The target is the bacterial toxin CcdB.

Target sequence: MGGGRGPALREVPAVLMRFDVHRVAGSDVTLALKVQSDFHDHLDTCVVVPLIPLARTKMKPALRLQPVFNVAGQPYMLATPALASVPVGDLGDRVGSLADQHSVIVDALDFLFQGF

Starting minibinder sequence: SNDDPNATAGEKFQNKYSHIVPNFFAGKIKEFRAKFDAGEFTEEDLKKLERLIEWLKGIVDVDGGFPRLQRKTAALLAEAQALRAEVIAANS

All structures and binding outcomes described here are computed predictions rather than measurements.

## Design 1: Lys16 to Ile

If binder Lys16 is mutated to Ile, binding is predicted to be severely compromised, and the starting sequence remains the working design. In helix 1, Lys16 forms a salt bridge with target Asp90, which isoleucine cannot make. That loss may contribute, but the variant cannot be placed reliably on the target.

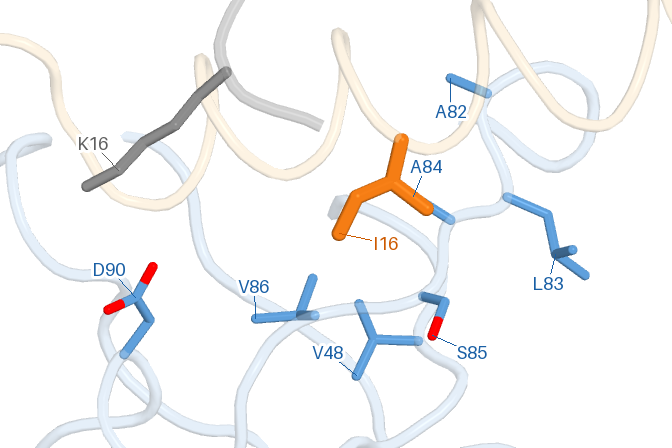
Lys16 to Ile, overlaid on the earlier pose, with the old side chain gray, the new one orange and target residues, including Val86 and Asp90, blue. These views use one predicted model apiece and draw its polar contacts as dashes; only those that persist from model to model count as bonds in the text.

## Design 2: Gly58 to Leu

According to the prediction, Gly58 to Leu makes the binder better at holding the target, and the mutation is kept. Neither residue makes a consistent target contact, and binder Leu69 loses touch with target Pro81, so the contacts do not explain the gain. Leucine may stabilize helix 3 better than flexible glycine.

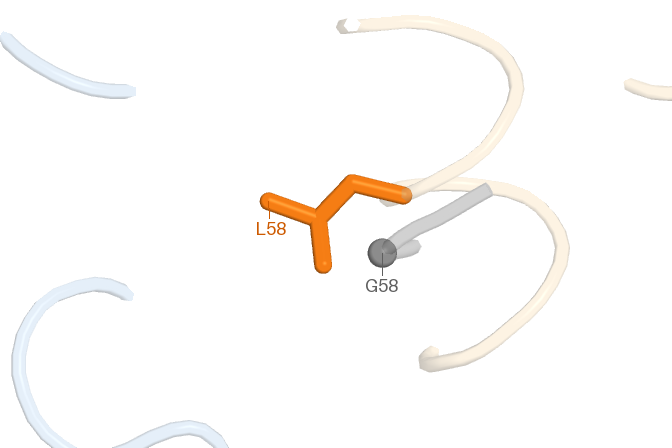
Gly58 to Leu, with no target residue near enough to show.

## Design 3: Tyr17 to Asp

With Tyr17 to Asp, the binder is expected to hold the target far less firmly, and the mutation is dropped. From helix 1, tyrosine rests against target Val86 and Pro87 and hydrogen-bonds to target Asp90. The variant has no dependable modelled position; aspartate probably sacrifices the ring's packing while bringing like charges together.

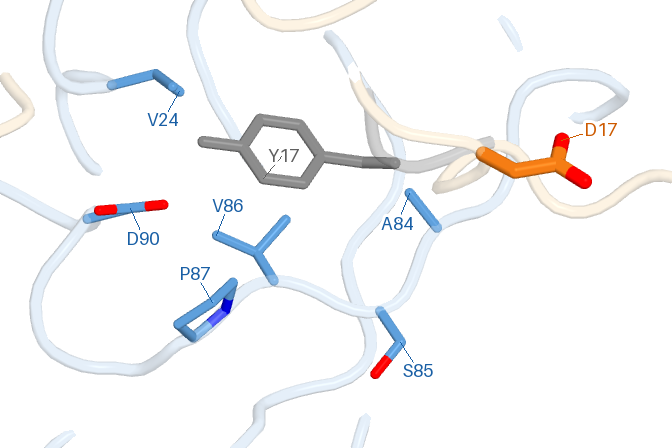
Tyr17 to Asp, overlaid on the earlier pose beside target Val86, Pro87 and Asp90.

## Design 4: Phe13 to Glu

If Phe13 becomes Glu, predicted binding suffers greatly, so phenylalanine stays. Its ring extends from helix 1 to target Val24, Thr30, Pro50, Ala84 and Val86. No trustworthy arrangement emerges for the variant, plausibly because this largely nonpolar patch cannot compensate for burying a charge.

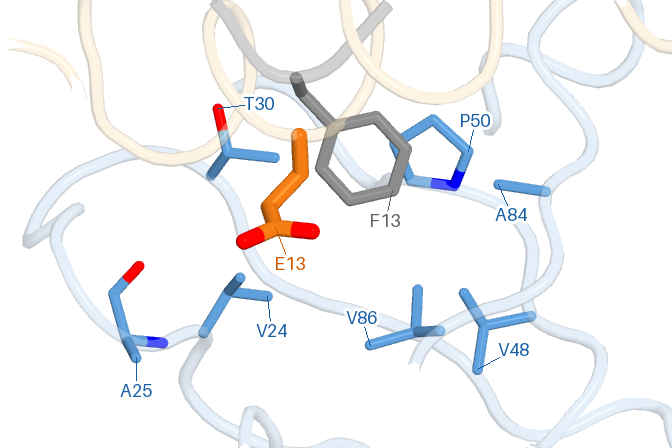
Phe13 to Glu, overlaid on the earlier pose among target Val24, Pro50, Ala84 and Val86.

## Design 5: Asp4 to Leu

The prediction finds the binder no better or worse at holding the target after Asp4 to Leu. Neither side chain at this loop position engages the target persistently. Although binder Ile59 gains contact with target Pro81, the working design is unchanged.

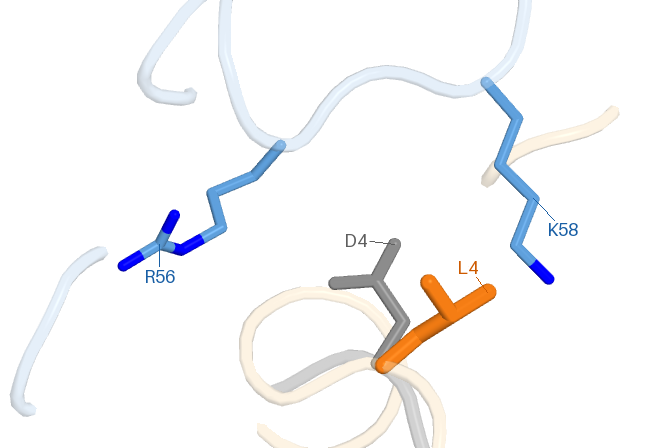
Asp4 to Leu, with target Arg56 and Lys58.

## Design 6: Asp4 to Gln

With Asp4 to Gln, the modelled binder holds the target about as firmly, and aspartate is retained. Glutamine also lacks a lasting contact, suggesting a tolerant position. Elsewhere, binder Trp55 shifts its packing and hydrogen bond from target Leu112 to Gly115, and binder Ile59 meets target Pro81.

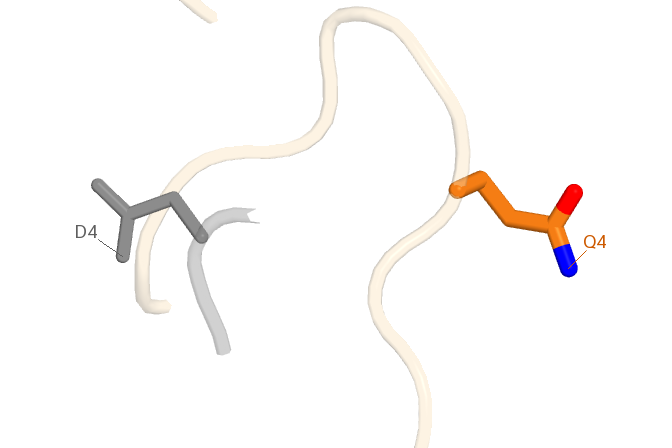
Asp4 to Gln, with the earlier binder overlaid on the new pose and no target residue close enough to draw.

## Design 7: Leu52 to Ala

If binder Leu52 is shortened to Ala, binding is expected to weaken, so leucine stays. Both residues touch target Phe116 from helix 3, but binder Arg51 loses that same partner, and binder Ile20 loses target Ser85. A methyl group may be too small to support the surrounding packing.

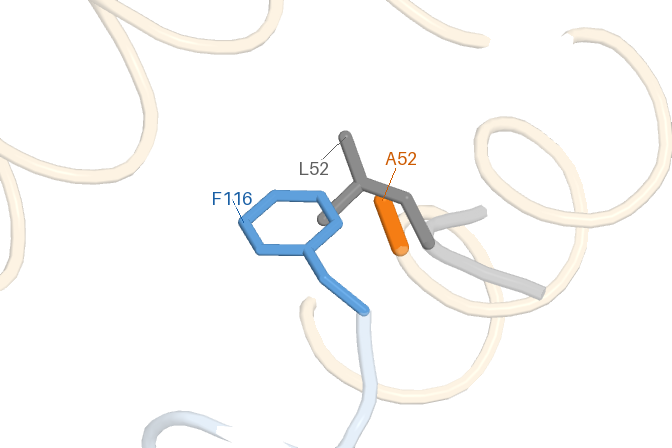
Leu52 to Ala beside target Phe116.

## Design 8: Ala9 to Arg

According to the prediction, Ala9 to Arg makes the binder worse at holding the target, and it is discarded. In helix 1, alanine only grazes target Ser27, Val29 and Thr30. Arginine lies against target Gly26 and Ser27, while binder Phe13 loses target Thr30, suggesting that the longer side chain unsettles its neighbours.

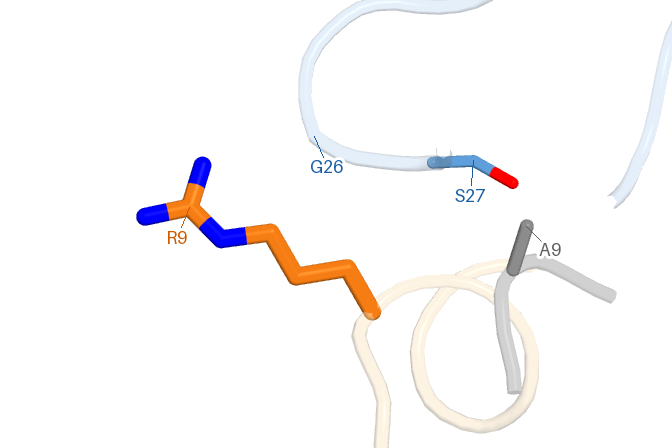
Ala9 to Arg near target Gly26 and Ser27, with the earlier binder overlaid on the new pose.

## Design 9: Gly10 to Glu

With Gly10 to Glu, the binder is predicted to hold the target more firmly, and Glu10 joins Leu58 in the working design. Where glycine merely brushes target Thr30, glutamate reaches from helix 1 to target Ile52 and forms a salt bridge with target Arg56. This charge pairing probably helps. Binder Tyr17 also gains a backbone hydrogen bond with target Ser85, and binder Ile59 contacts target Pro81.

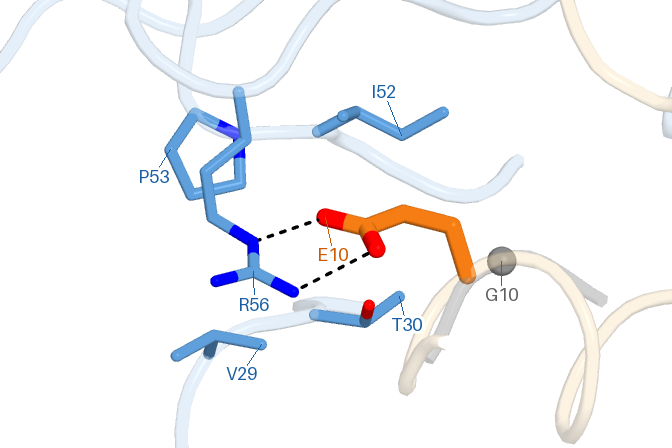
Gly10 to Glu, with target Thr30, Ile52 and Arg56.

## Design 10: Val62 to Phe

If binder Val62 becomes Phe, modelled binding is compromised, so valine remains. Valine in helix 3 sits against target Leu65, Gln66 and Pro81, which phenylalanine exchanges for target Ala62. The ring may be too bulky for the original site. Binder Lys16 regains its salt bridge to target Asp90, but binder Tyr17 loses its backbone bond to target Ser85.

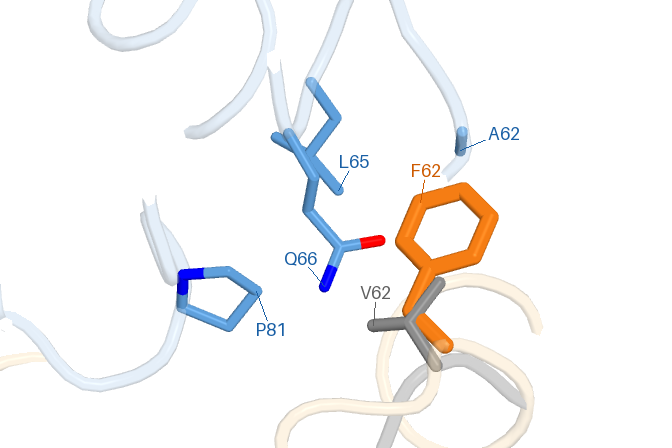
Val62 to Phe among target Ala62, Leu65, Gln66 and Pro81.

## Design 11: Val62 to Tyr

The prediction is that Val62 to Tyr leaves the binder worse at holding the target, and it is not adopted. Tyrosine gives up valine's packing for a glancing contact with target Gln66, while binder Phe24 and Ile59 lose target Phe116 and Pro81, respectively. Both aromatic substitutions thus point toward a compact residue here.

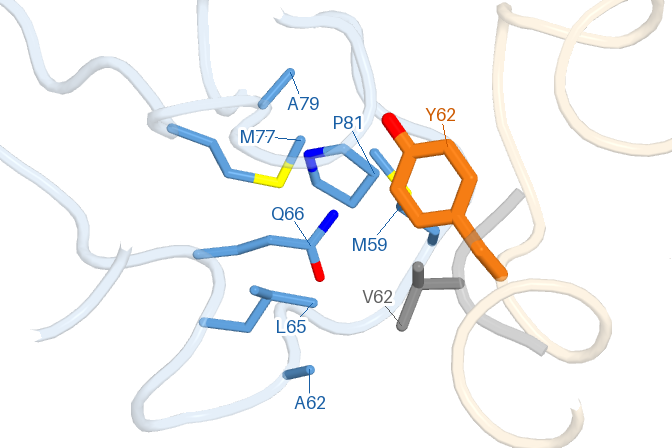
Val62 to Tyr near target Leu65, Gln66 and Pro81.

## Design 12: Trp55 to Lys

With Trp55 to Lys, the binder is expected to hold the target more firmly, and the mutation is carried forward. Tryptophan in helix 3 covers target Leu65, Phe111, Leu112, Gln114 and Phe116. Lysine keeps both phenylalanine contacts and hydrogen-bonds to the backbone of target Phe111. Its slender chain may let neighbours settle closer: binder Val21 and Lys48 now reach target Phe113 and Phe116, respectively, and binder Arg51 bonds to the backbone of target Gly115.

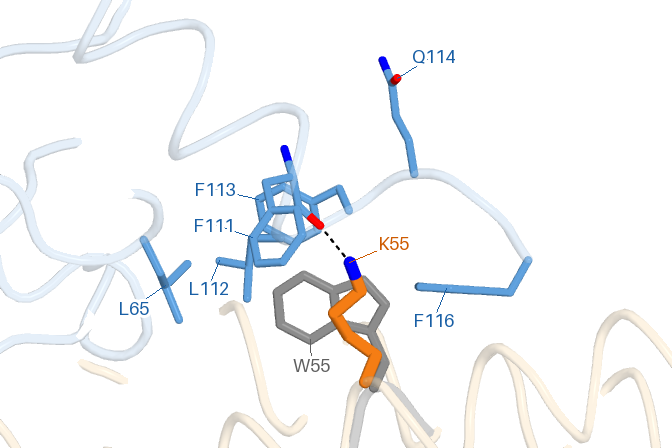
Trp55 to Lys beside target Phe111, Leu112 and Phe116.

## Design 13: Gln14 to Val and Asp63 to Leu

If Gln14 to Val and Asp63 to Leu are made together, predicted binding improves, and both enter the working design. In helix 1, Val14 meets target Ala82, whereas glutamine has no regular partner. In the loop, Leu63 settles against target Pro81, which aspartate only skims. Binder Lys28 also gains a hydrogen bond to the backbone of target Phe116. Both mutations plausibly suit their nonpolar partners, but neither can be credited alone.

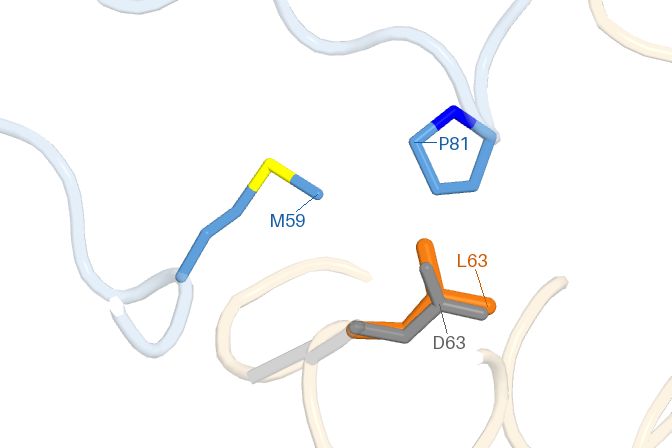
Asp63 to Leu, with target Met59 and Pro81.

## Design 14: Ile20 to Pro

According to the prediction, Ile20 to Pro makes the binder no better or worse at holding the target, so isoleucine stays. From helix 2, it contacts target Val47, Leu83, Ala84 and Ser85; proline retains Leu83 and Ala84, which may suffice. Binder Val21 gains target Leu112, while binder Leu63 loses target Pro81.

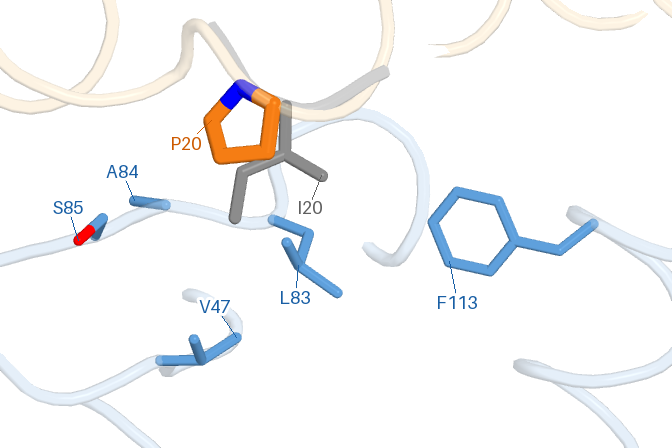
Ile20 to Pro beside target Val47, Leu83, Ala84 and Ser85.

## Design 15: Ile20 to Asn and Asp61 to Leu

With Ile20 to Asn and Asp61 to Leu, the modelled binder holds the target about as firmly, and neither is kept. Asparagine loses target Val47 but hydrogen-bonds to target Ser85. In helix 3, Leu61 still touches target Lys60, without aspartate's salt bridge. The effects may cancel, or each may be small.

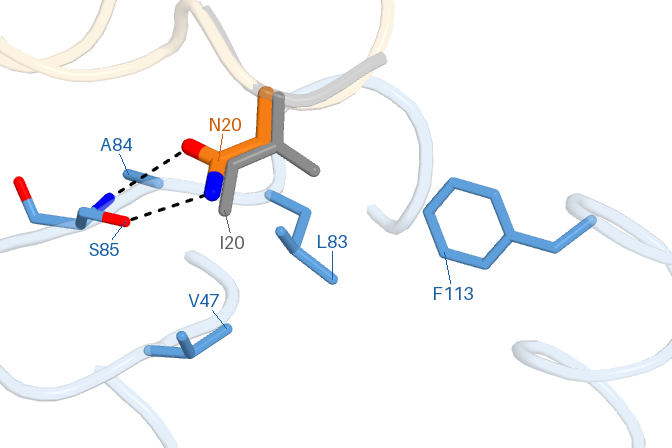
Ile20 to Asn near target Leu83, Ala84 and Ser85.

## Design 16: Lys55 to Ser and Leu63 to Phe

If Lys55 to Ser is combined with Leu63 to Phe, binding is predicted to deteriorate sharply, and both are rejected. Serine retains target Phe116 but loses lysine's packing and hydrogen bond with target Phe111, while binder Lys28 and Arg51 no longer rest against target Phe116. Phe63 keeps target Pro81 and adds Ala82. Serine's short reach is a plausible cause, although the pairing prevents a firm attribution.

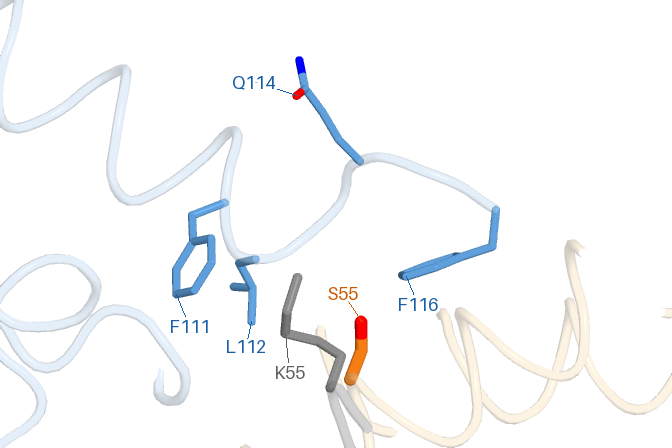
Lys55 to Ser, with target Phe111 and Phe116.

## Design 17: Leu52 to Val

The prediction leaves the binder no better or worse at holding the target after Leu52 to Val, and leucine is retained. Valine preserves the contact with target Phe116 and disturbs no others. Unlike alanine, it apparently supplies enough nonpolar bulk.

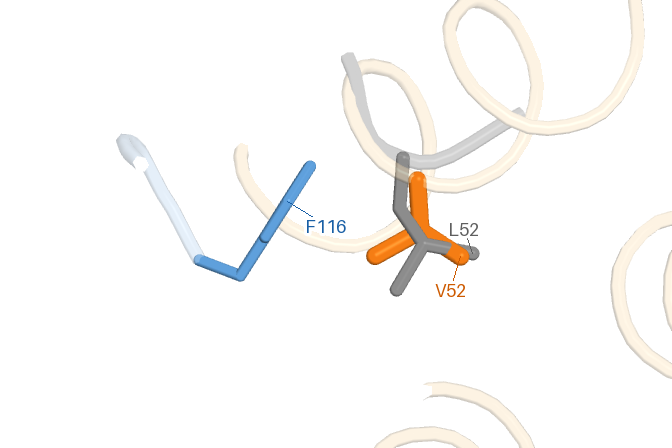
Leu52 to Val beside target Phe116.

## Design 18: Tyr17 to Asp and Phe66 to Met

With Tyr17 to Asp and Phe66 to Met, the binder is expected to hold the target far less firmly, and neither is adopted. Aspartate loses all of tyrosine's contacts, and binder Phe13 parts from target Ala84 and Val86. In the loop, Met66 keeps target Met59 but trades target Ile52 for Ala82. Design 3 suggests that Asp17 could account for the decline, leaving methionine's effect unresolved.

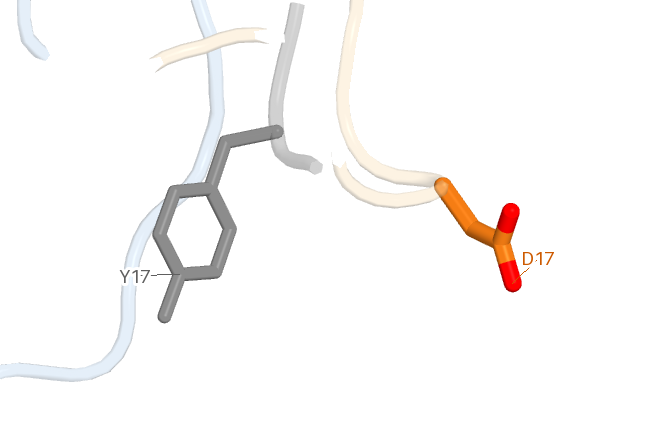
Tyr17 to Asp, with the earlier binder overlaid on the new pose and no target residue close enough to show.

## What the predictions favor

Design 13 is the best overall, with far better predicted binding than the start. It carries Gly10 to Glu, Gln14 to Val, Trp55 to Lys, Gly58 to Leu and Asp63 to Leu.

Final sequence: SNDDPNATAEEKFVNKYSHIVPNFFAGKIKEFRAKFDAGEFTEEDLKKLERLIEKLKLIVDVLGGFPRLQRKTAALLAEAQALRAEVIAANS

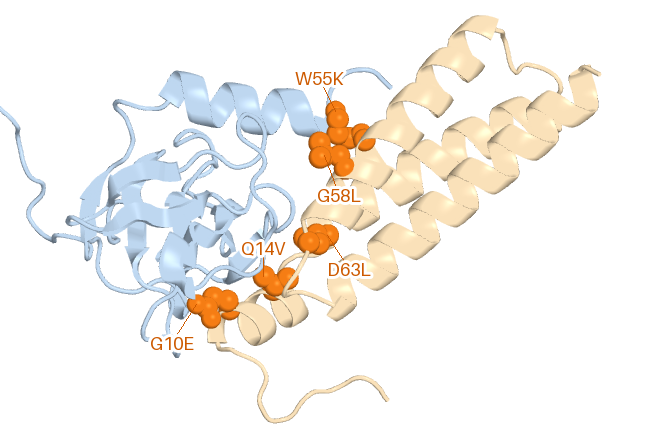
The final complex, with the target pale blue, the binder pale orange and side chains that differ from the start as orange spheres.

On binder helix 1, the predictions favor aromatic Phe13 and Tyr17 against the patch around target Val86, and acidic Glu10 opposite target Arg56. Lysine is preferred to isoleucine at binder position 16, although its salt bridge is absent from the final model.

At the target's C-terminal end, they favor binder Lys55, long enough to pack and hydrogen-bond, and leucine or valine at position 52, which joins binder Phe24 and Phe25 around target Phe116. Binder Leu58 contacts target Leu65 and Phe111 in the final model, and nonpolar Val14 and Leu63 are favored as a pair beside target Ala82 and Pro81.

Binder positions 4 and 20 appear tolerant. The predictions argue against acidic residues at binder positions 13 and 17, arginine at 9, alanine at 52, aromatic rings at 62, and Ser55 combined with Phe63.